Tuning a nanobody against an integration host factor-like protein

The target is the integration host factor-like helix-two turn-helix domain-containing protein from an Acidimicrobiales bacterium.

Target sequence, possibly one domain of the protein: MQTSGEREAAYAHIAAVRSSWAGYKQRVIDGDLSYDEIFVIADEDPVLATMKLLPLIESIPEVGKVRSRRALEGCGIGEAVTVADVKGHDRAALRSALELGSE

Starting nanobody, numbered sequentially rather than by an antibody scheme: QVQLVESGGGLVQAGDSLTLSCAASGRTSSLYYVGWFRQHPGKEREFVASIFVSLGSTYYADSVKGRFTISRDDVKNMVYLQMNSLKPEDTAVYYCAAADTPYGSRRAEYYDYWGQGTQVTVSS

The predicted pose of the binder on its target:
């Protein structure tokens, strides 16, 4: 059973995680966080690792919502997956399906 | 702990080239970004360029894109800023900076390690 202090700490933690997720998404929008960097960072940052992948890839300026969903479907990847759910082979396939450059 | 030491600054004329160097030592294996910022007289530090260490991807401020190139020598733990076609507007103190967190490539507040700065002066 949680105390009042434990419930408040849990709410603060959730808010902090969502704030960090919003920060990562904004960096993708701004071109300050690349597709490949997302996966390198997530290997060491559990906050990014637990973020849903779709909000990130659809925020890539060249990509958008339609191409993101088509790419996931074409790779057999669910729209509700987290960054951590996508393994190395699927990362490469999704990169190609998103039509990302070599940059 | 990471220590950063810049070198290569000086006085040059508009149109000249200059290479800045940054020697990194200490716990460099944990770094996400190494980059360059500059500070014009009376202004806040502004982003110039950075490199994402593990992948080598690079980022540039619009004002220097196409003229400046950041590169890294992994073996020597050196980061370089090649500055071509220098303009008087490039006159500033240039700082090498490093981040061991992944939170931003362009924002100075996410960089925890800073060098002492090296002056670049471009006369017309």
């Amino acid at each position: 059973m949680q105390t009042s202090g434990e419930r408040e700490a849990a709410y603060a933690h959730i808010a902090a995680v969502r704030s960090s997720w919003a920060g990562y998404k904004q960096r993708v929008i701004d071109g300050d966080l690349s597709y490949d960097e997302i996966f390198v960072i997530a290997d060491e940052d559990p906050v990014l690792a637990t973020m849903k992948l779709l909000p990130l890839i659809e925020s890539i300026p060249e990509v958008g919502k339609v191409r993101s969903r088509r790419a996931l479907e074409g790779c057999g990847i669910g729209e509700a997956v987290t960054v951590a759910d996508v393994k190395g082979h699927d990362r490469a396939a999704l990169r190609s399906a998103l039509e990302l450059g070599s940059e | 702990q990471v220590q950063l030491v810049e070198s290569g600054g000086g006085l040059v004329q508009a149109g000249d080239s200059l290479t800045l160097s940054c020697a990194a030592s200490g716990r460099t294996s944990s770094l996400y970004y190494v980059g360059w910022f500059r500070q014009h007289p009376g202004k806040e530090r502004e982003f110039v360029a950075s490199i994402f260490v593990s992948l080598g991807s690079t980022y540039y401020a619009d004002s220097v894109k196409g003229r400046f190139t950041i590169s890294r020598d992994d073996v020597k733990n050196m980061v370089y800023l090649q500055m071509n076609s220098l303009k008087p507007e490039d006159t500033a103190v240039y700082y090498c900076a490093a981040a061991d967190t992944p939170y931003g490539s362009r924002r100075a507040e996410y960089y925890d390690y800073w060098g002492q700065g090296t002056q670049v002066t471009v006369s017309s």

Every structure and outcome here is a computed prediction, and none comes from an experiment.

How does S54K affect the predicted favourability of binding? It goes up. The starting nanobody has no reliable placement on the target, but this mutant settles into one. Lys54, in the binder's CDR2 loop, rests against the target's Val40 and forms a salt bridge with its Glu44. Lysine plausibly suits the spot because it offers a greasy stem to the valine and a positive tip to the glutamate. This mutant becomes the baseline, the design that new changes are built on and compared with.

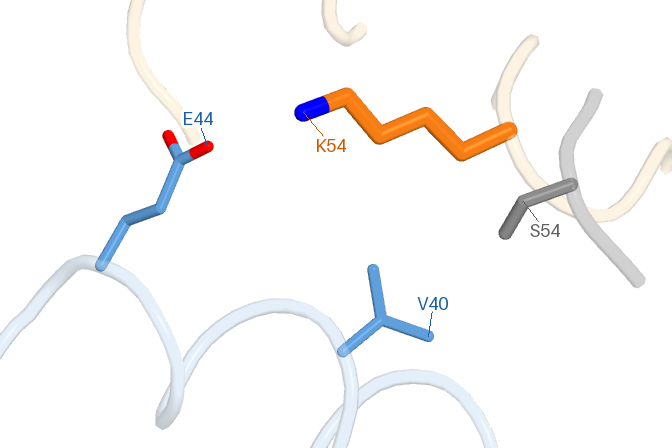
S54K beside the target's Val40 and Glu44, with the old side chain in gray, the new one in orange and target residues in blue. Only one of the repeated predictions is pictured each time, with dashes for its possible hydrogen bonds; only those that persist from model to model count as bonds in the text.

Does the S57F/T101S/Y103R mutant lose affinity for the target? Yes, a great deal of predicted affinity is lost. In the baseline, Ser57 of CDR2 hydrogen bonds to the target's Glu37. In CDR3, Tyr103 lies against the target's Ser19 and makes a backbone hydrogen bond to its Arg27, while Thr101 has no lasting partner. The mutant cannot be placed with confidence. Phenylalanine cannot supply serine's side-chain hydrogen bond, which may matter, but the three changes cannot be judged separately. None is kept.

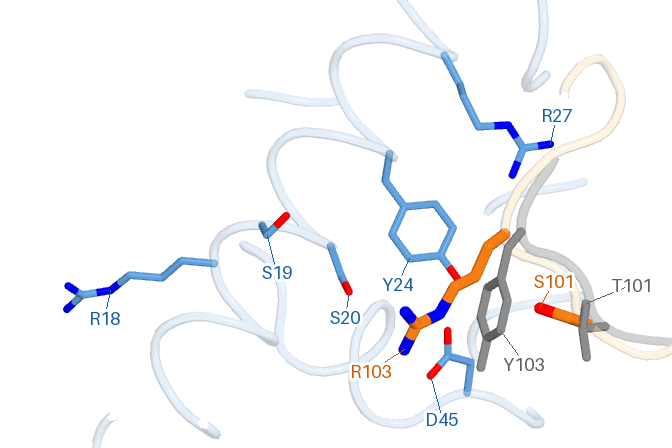
Y103R and T101S, with target residues including Ser19, Arg27 and Asp45.

Does L55R represent an improvement in binding? No, it is predicted to be a large regression. Leu55 in CDR2 nestles against the target's Asp36, Glu37 and Val40, and with arginine there the model finds no convincing arrangement. Two nearby acids might seem to invite a positive charge, but acidic side chains also have carbon atoms to pack against. Leucine's compact, nonpolar shape probably fits that surface better, and it stays.

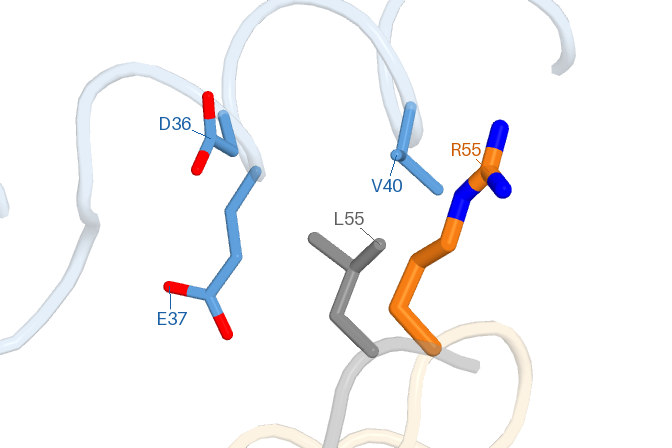
L55R with the target's Asp36, Glu37 and Val40.

Is the interaction likely to be reinforced by Y32K/L55D/Y103R? No, the prediction is that it is undermined. These changes replace Tyr32 of CDR1, which hydrogen bonds to the target's Glu44, along with the binder's packing residues Leu55 and Tyr103. No dependable pose emerges. Aspartate at position 55 would face the target's Asp36 and Glu37, so charge repulsion is a reasonable suspect, although this mutant does not isolate it. The baseline stands.

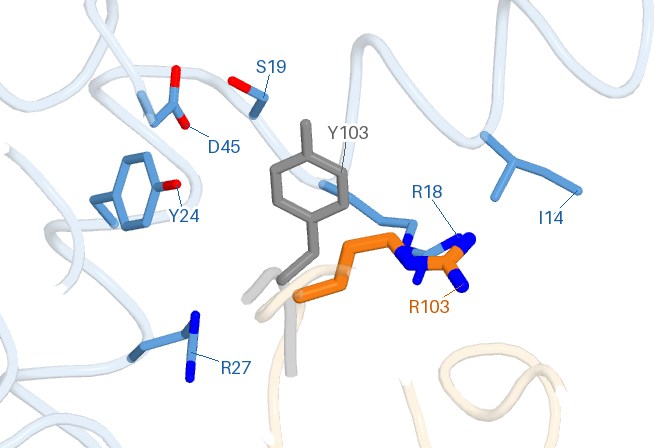
Y103R laid onto the earlier design's pose, near the target's Ser19, Tyr24, Arg27 and Asp45.

How does F52M fare against the target compared with the baseline? It fares far worse in the model. Phe52 in CDR2 presses on Glu37, Val40 and Ile41, which lie along one face of a target helix, and the methionine mutant has no clear docking position. Both side chains are hydrophobic, so greasiness alone seems insufficient. The broad, rigid ring probably covers this patch in a way that a flexible chain cannot. Phe52 is retained.

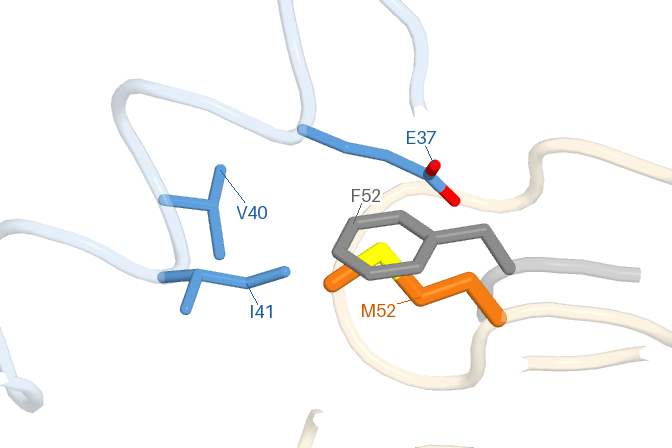
F52M with the target's Glu37, Val40 and Ile41.

Would ordering L55T/Y103F/E109R give a better binder than the baseline? No, it is expected to give a much worse one, with no trustworthy pose. Threonine is shorter and more polar than Leu55 and may cover less of the target's Asp36, Glu37 and Val40. In CDR3, Tyr103 loses its hydroxyl, and Glu109, which only grazes the target's Arg18, takes on the same charge as that neighbour. Any of these could contribute, and all are dropped.

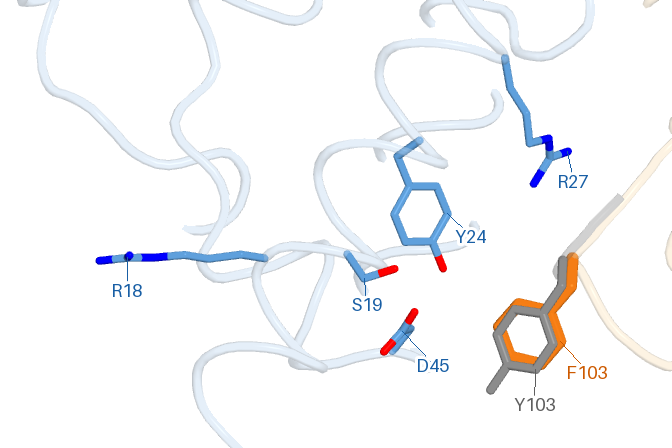
Y103F among the target's Arg18, Ser19, Tyr24, Arg27 and Asp45.

What does T101E do to the computed favourability of binding? It leaves it essentially unaffected. Neither threonine nor glutamate at this CDR3 position keeps steady contact with the target, so sitting in a binding loop does not necessarily put a residue in the interface. The baseline keeps Thr101.

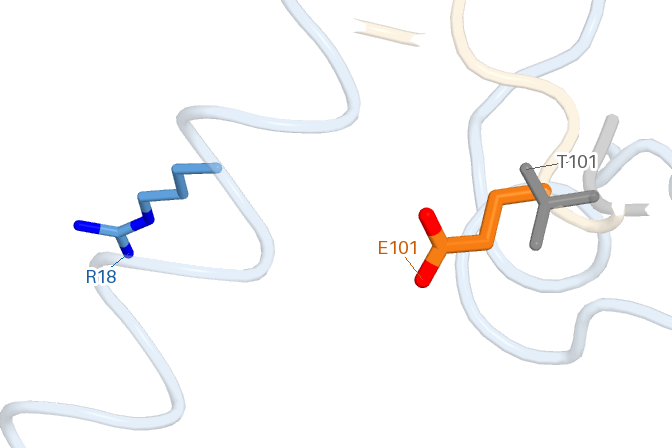
T101E with the target's Arg18.

Does the S105R mutant lose affinity? Yes, its predicted affinity falls sharply. Ser105 in CDR3 hydrogen bonds to Asp32 in a target loop. Arginine could in principle pair with that acid, yet the model can no longer position the nanobody reliably. There may be too little room for so long a side chain, however suitable its charge. Ser105 stays.

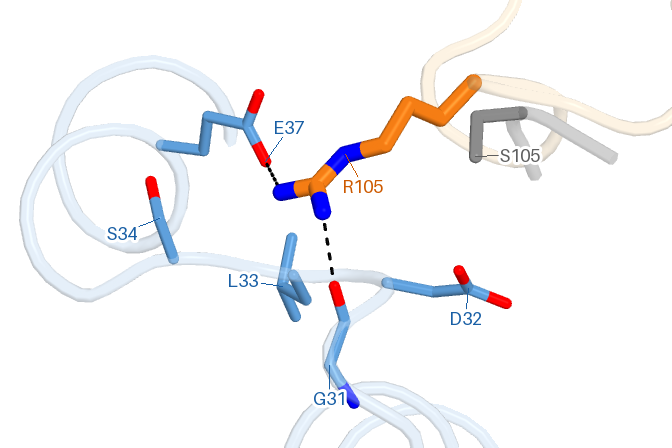
S105R near the target's Gly31, Asp32, Leu33, Ser34 and Glu37.

Is Y32W/S57N/Y103R an improvement in binding? Yes, a large predicted improvement. The binder's Trp32 trades tyrosine's hydrogen bond to Glu44 for packing across the target's Val40, Ile41 and Glu44. Asn57 preserves the hydrogen bond to the target's Glu37, packs against that residue and also bonds to the target's Ser34. Arg103 gives up the contact with the target's Ser19, keeps the backbone bond to its Arg27 and gains a salt bridge with its Asp45.

Some contacts disappear as well: the binder's Lys54 no longer pairs with Glu44, its Ser105 lets go of Asp32, and its Tyr110 leaves Arg18. A wider ring, a longer polar group and a complementary charge apparently outweigh those losses, though no single change can take the credit. Y103R also appears in two earlier losing mutants, which shows how little a failed combination says about each member. All three changes enter the baseline.

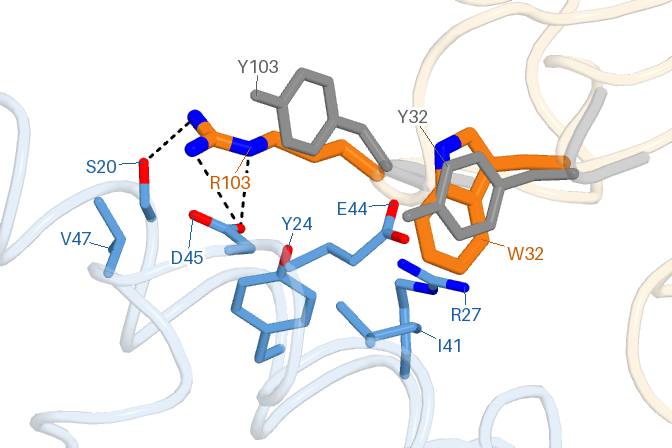
Y103R and Y32W, with target residues including Arg27, Ile41, Glu44 and Asp45.

Is Y59F/R103E/R106Y likely to reinforce the interaction? No, it is predicted to undermine it severely, leaving the pose uncertain. Tyr59 in CDR2 lies against the target's Asp32 and Glu37 and hydrogen bonds to the latter. In CDR3, Arg103 and Arg106 form salt bridges with the target's Asp45 and Asp32 respectively. The mutant removes the hydroxyl, reverses one charge and neutralises the other, which together probably make a poor match for this acidic surface. It is set aside.

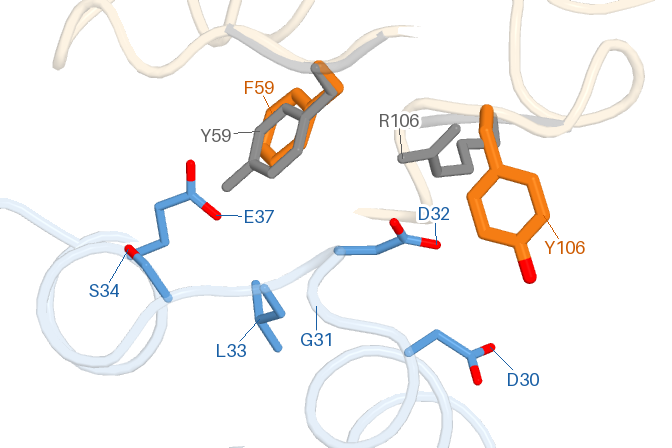
Y59F and R106Y laid onto the earlier design's pose, near the target's Asp32, Ser34 and Glu37.

How does Y59M fare next to the baseline? It fares worse in the prediction. Methionine still touches the target's Asp32 but loses both the packing and the hydrogen bond with Glu37. The binder's Asn57 also loses its bond to the target's Ser34 and its packing on Glu37, suggesting that tyrosine helps organise this part of the interface. Tyr59 remains.

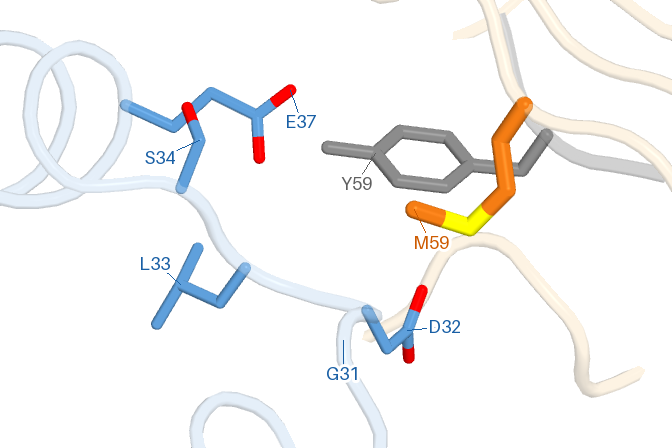
Y59M with target residues including Asp32, Ser34 and Glu37.

Would ordering A99S deliver a better binder? No, the model expects an equivalent one. Neither alanine nor serine at this CDR3 position has a stable target contact. The salt bridge from the binder's Arg103 to the target's Asp45 drops out without evident cost, a reason not to lean too heavily on any one modelled contact. The change is not carried forward.

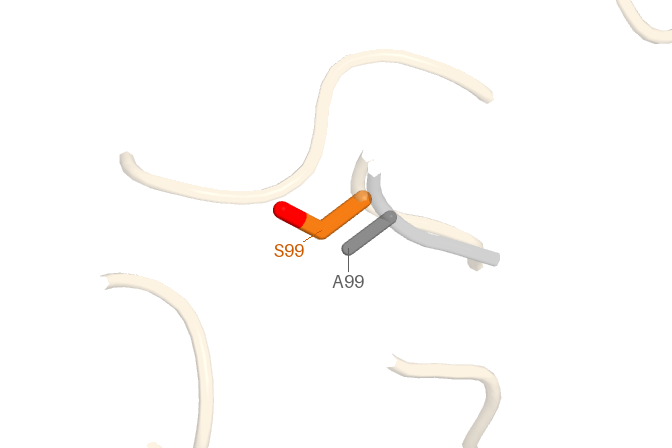
A99S, with no target residue close enough to be drawn.

How is the predicted favourability of binding affected by Y59L? It goes down steeply. Like methionine, leucine holds on to the target's Asp32 and loses Glu37, and here the binder's Arg103 also parts from the target's Asp45. Both replacements suggest that position 59 benefits from tyrosine's ability to reach Glu37 and bond with it. The contacts do not clearly explain why leucine costs more. The baseline is unchanged.

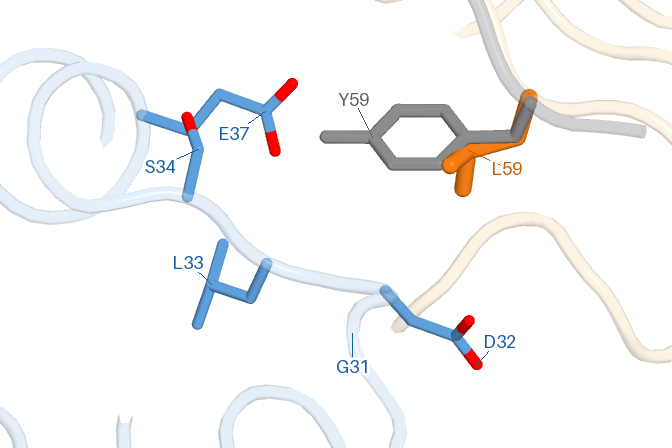
Y59L near the target's Gly31, Asp32, Leu33, Ser34 and Glu37.

Does F52N/K54L/N57Y lose affinity for the target? Yes, the computed loss is large, and no well-defined complex results. All three changes fall in CDR2. A small polar group replaces the ring covering the target's Glu37, Val40 and Ile41, leucine replaces the lysine on Val40, and a bulky tyrosine replaces the asparagine bonded to the target's Ser34 and Glu37. The earlier F52M result makes the missing ring a plausible contributor, but the blame cannot be divided. None of the changes is adopted.

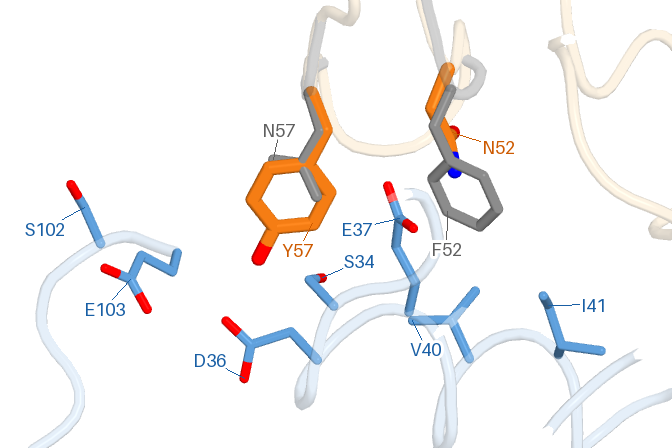
N57Y and F52N laid onto the earlier design's pose, with target residues including Ser34, Glu37, Val40 and Ile41.

Does P102D improve binding? No, it is a predicted regression. Pro102 in CDR3 touches the target's Ile41 and makes a backbone hydrogen bond to its Arg27. Aspartate keeps the Ile41 contact and forms a salt bridge with Arg27 instead, which looks attractive in isolation. However, the binder's Trp32 slips off Val40 and its Arg103 loses the bridge to Asp45. Proline's rigidity may hold the loop in a useful shape, and the baseline keeps it.

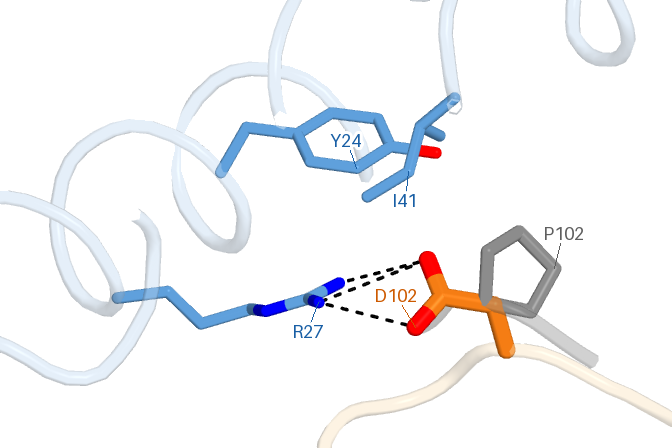
P102D with the target's Tyr24, Arg27 and Ile41.

Is the interaction likely to be reinforced by Y110D? Yes, the model has it reinforced. Neither the old tyrosine nor the new aspartate at this CDR3 position makes persistent contact with the target, so direct contacts do not explain the gain. An effect on loop shape is possible but speculative. Asp110 joins the baseline.

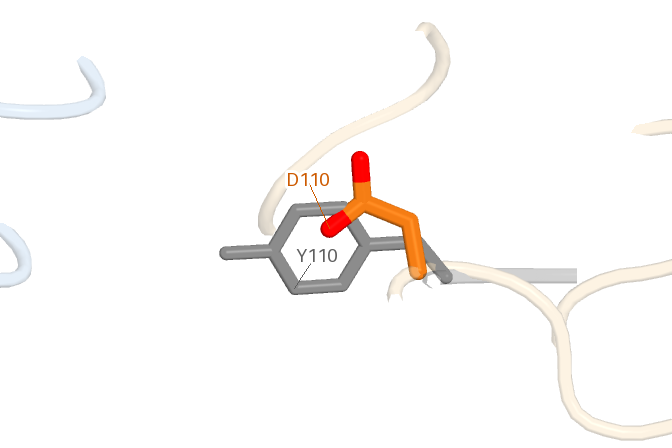
Y110D, with no target residue near enough to appear.

How does K54P compare with this baseline? It is predicted to fare far worse. Proline still touches the target's Val40, as lysine does, but the binder's Asn57 loses its hydrogen bond to the target's Ser34. That is a small visible difference for such a large drop. Proline restricts the backbone and lacks an amide hydrogen, so it may distort the CDR2 turn. Lys54 stays.

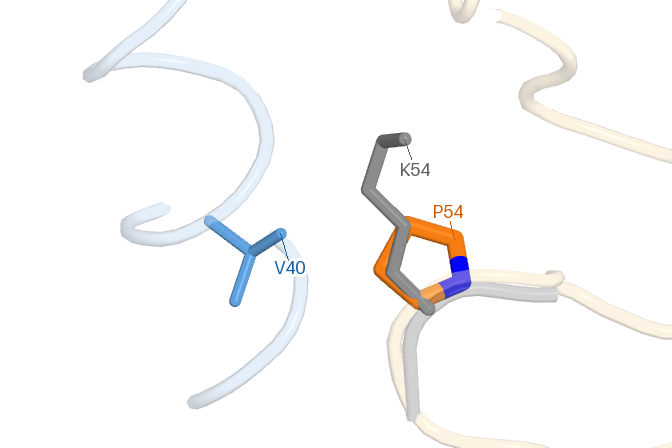
K54P beside the target's Val40.

Would ordering F52L/N57Y/R103S give a better binder? No, a far worse one is expected, and its placement is unresolved. Leucine lacks the flat face that Phe52 offers the target helix, and tyrosine may be too large to reproduce Asn57's bonds to the target's Ser34 and Glu37. Serine has neither the length nor the charge of Arg103, which in this baseline lies along the target's Tyr24 and Val47 and pairs with its Asp45. The separate costs are unknown, and the baseline holds.

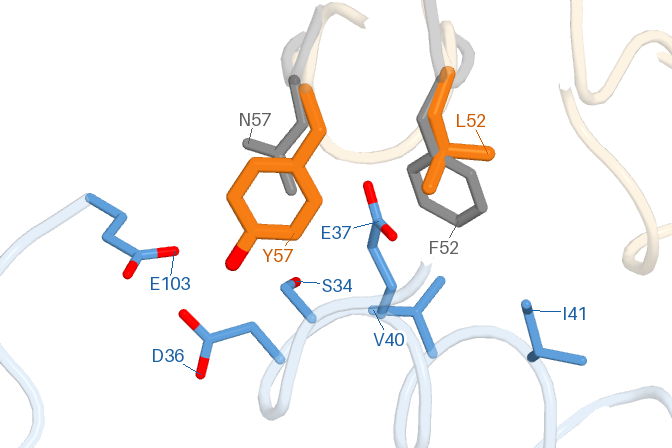
N57Y and F52L laid onto the earlier design's pose, near the target's Ser34, Asp36, Glu37, Val40 and Ile41.

How does F52M affect the favourability of binding when made on the current baseline? The predicted favourability again goes far down. This time there is a pose to inspect: Met52 reaches the target's Glu37 and Val40 but misses Ile41. The binder's Asn57 loses its hydrogen bond to Glu37, and a new one from the binder's Tyr33 to that acid evidently does not compensate. The same outcome in two backgrounds strengthens the case for the phenylalanine ring, which is kept.

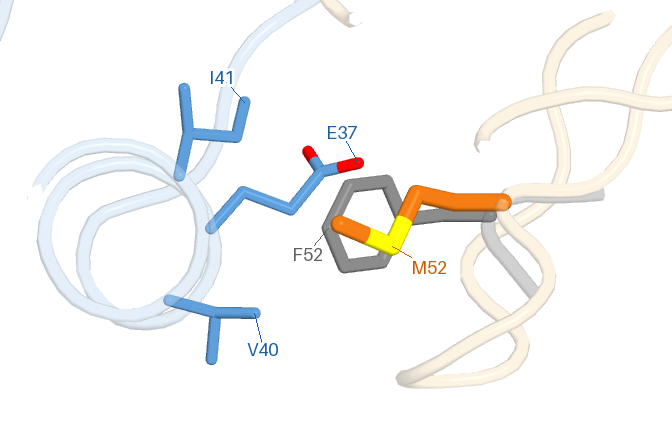
F52M alongside the target's Glu37, Val40 and Ile41.

The best design overall carries Y32W/S54K/S57N/Y103R/Y110D. It is predicted to bind far better than the starting nanobody, though confidence in its modelled interface is only moderate.

Final sequence: QVQLVESGGGLVQAGDSLTLSCAASGRTSSLWYVGWFRQHPGKEREFVASIFVKLGNTYYADSVKGRFTISRDDVKNMVYLQMNSLKPEDTAVYYCAAADTPRGSRRAEDYDYWGQGTQVTVSS

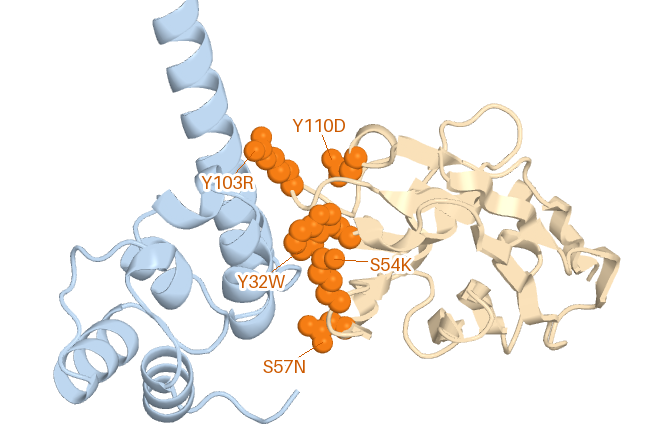
The whole final complex, with the target in pale blue, the binder in pale orange and the side chains that differ from the start as orange spheres.

The predictions favour a binder that covers the target's hydrophobic Val40 and Ile41 and meets the surrounding acids with well-placed polar groups. The binder's Phe52 and Trp32 supply broad aromatic faces, Leu55 adds compact nonpolar packing, and Lys54 lays a long side chain against Val40. Single changes support Phe52, Lys54 and Leu55, whereas Trp32, Asn57 and Arg103 are supported as a group.

Around that patch, the favoured binder hydrogen bonds to the target's Glu37 through Asn57 and Tyr59, to its Ser34 through Asn57, and to its Arg27 through Tyr33 and the backbone of Pro102. The binder's Arg103 and Arg106 bring positive charge to the target's Asp45 and Asp32. Aspartate is also preferred over tyrosine at binder position 110, for reasons the contacts leave open.

The predictions argue against replacing the binder's rings at 52 and 59 with aliphatic chains, introducing proline at 54, or trading Pro102 for aspartate. They also discourage adding arginine merely because an acid is nearby, as at binder positions 55 and 105. On this target, a complementary charge appears to help only where the side chain also fits.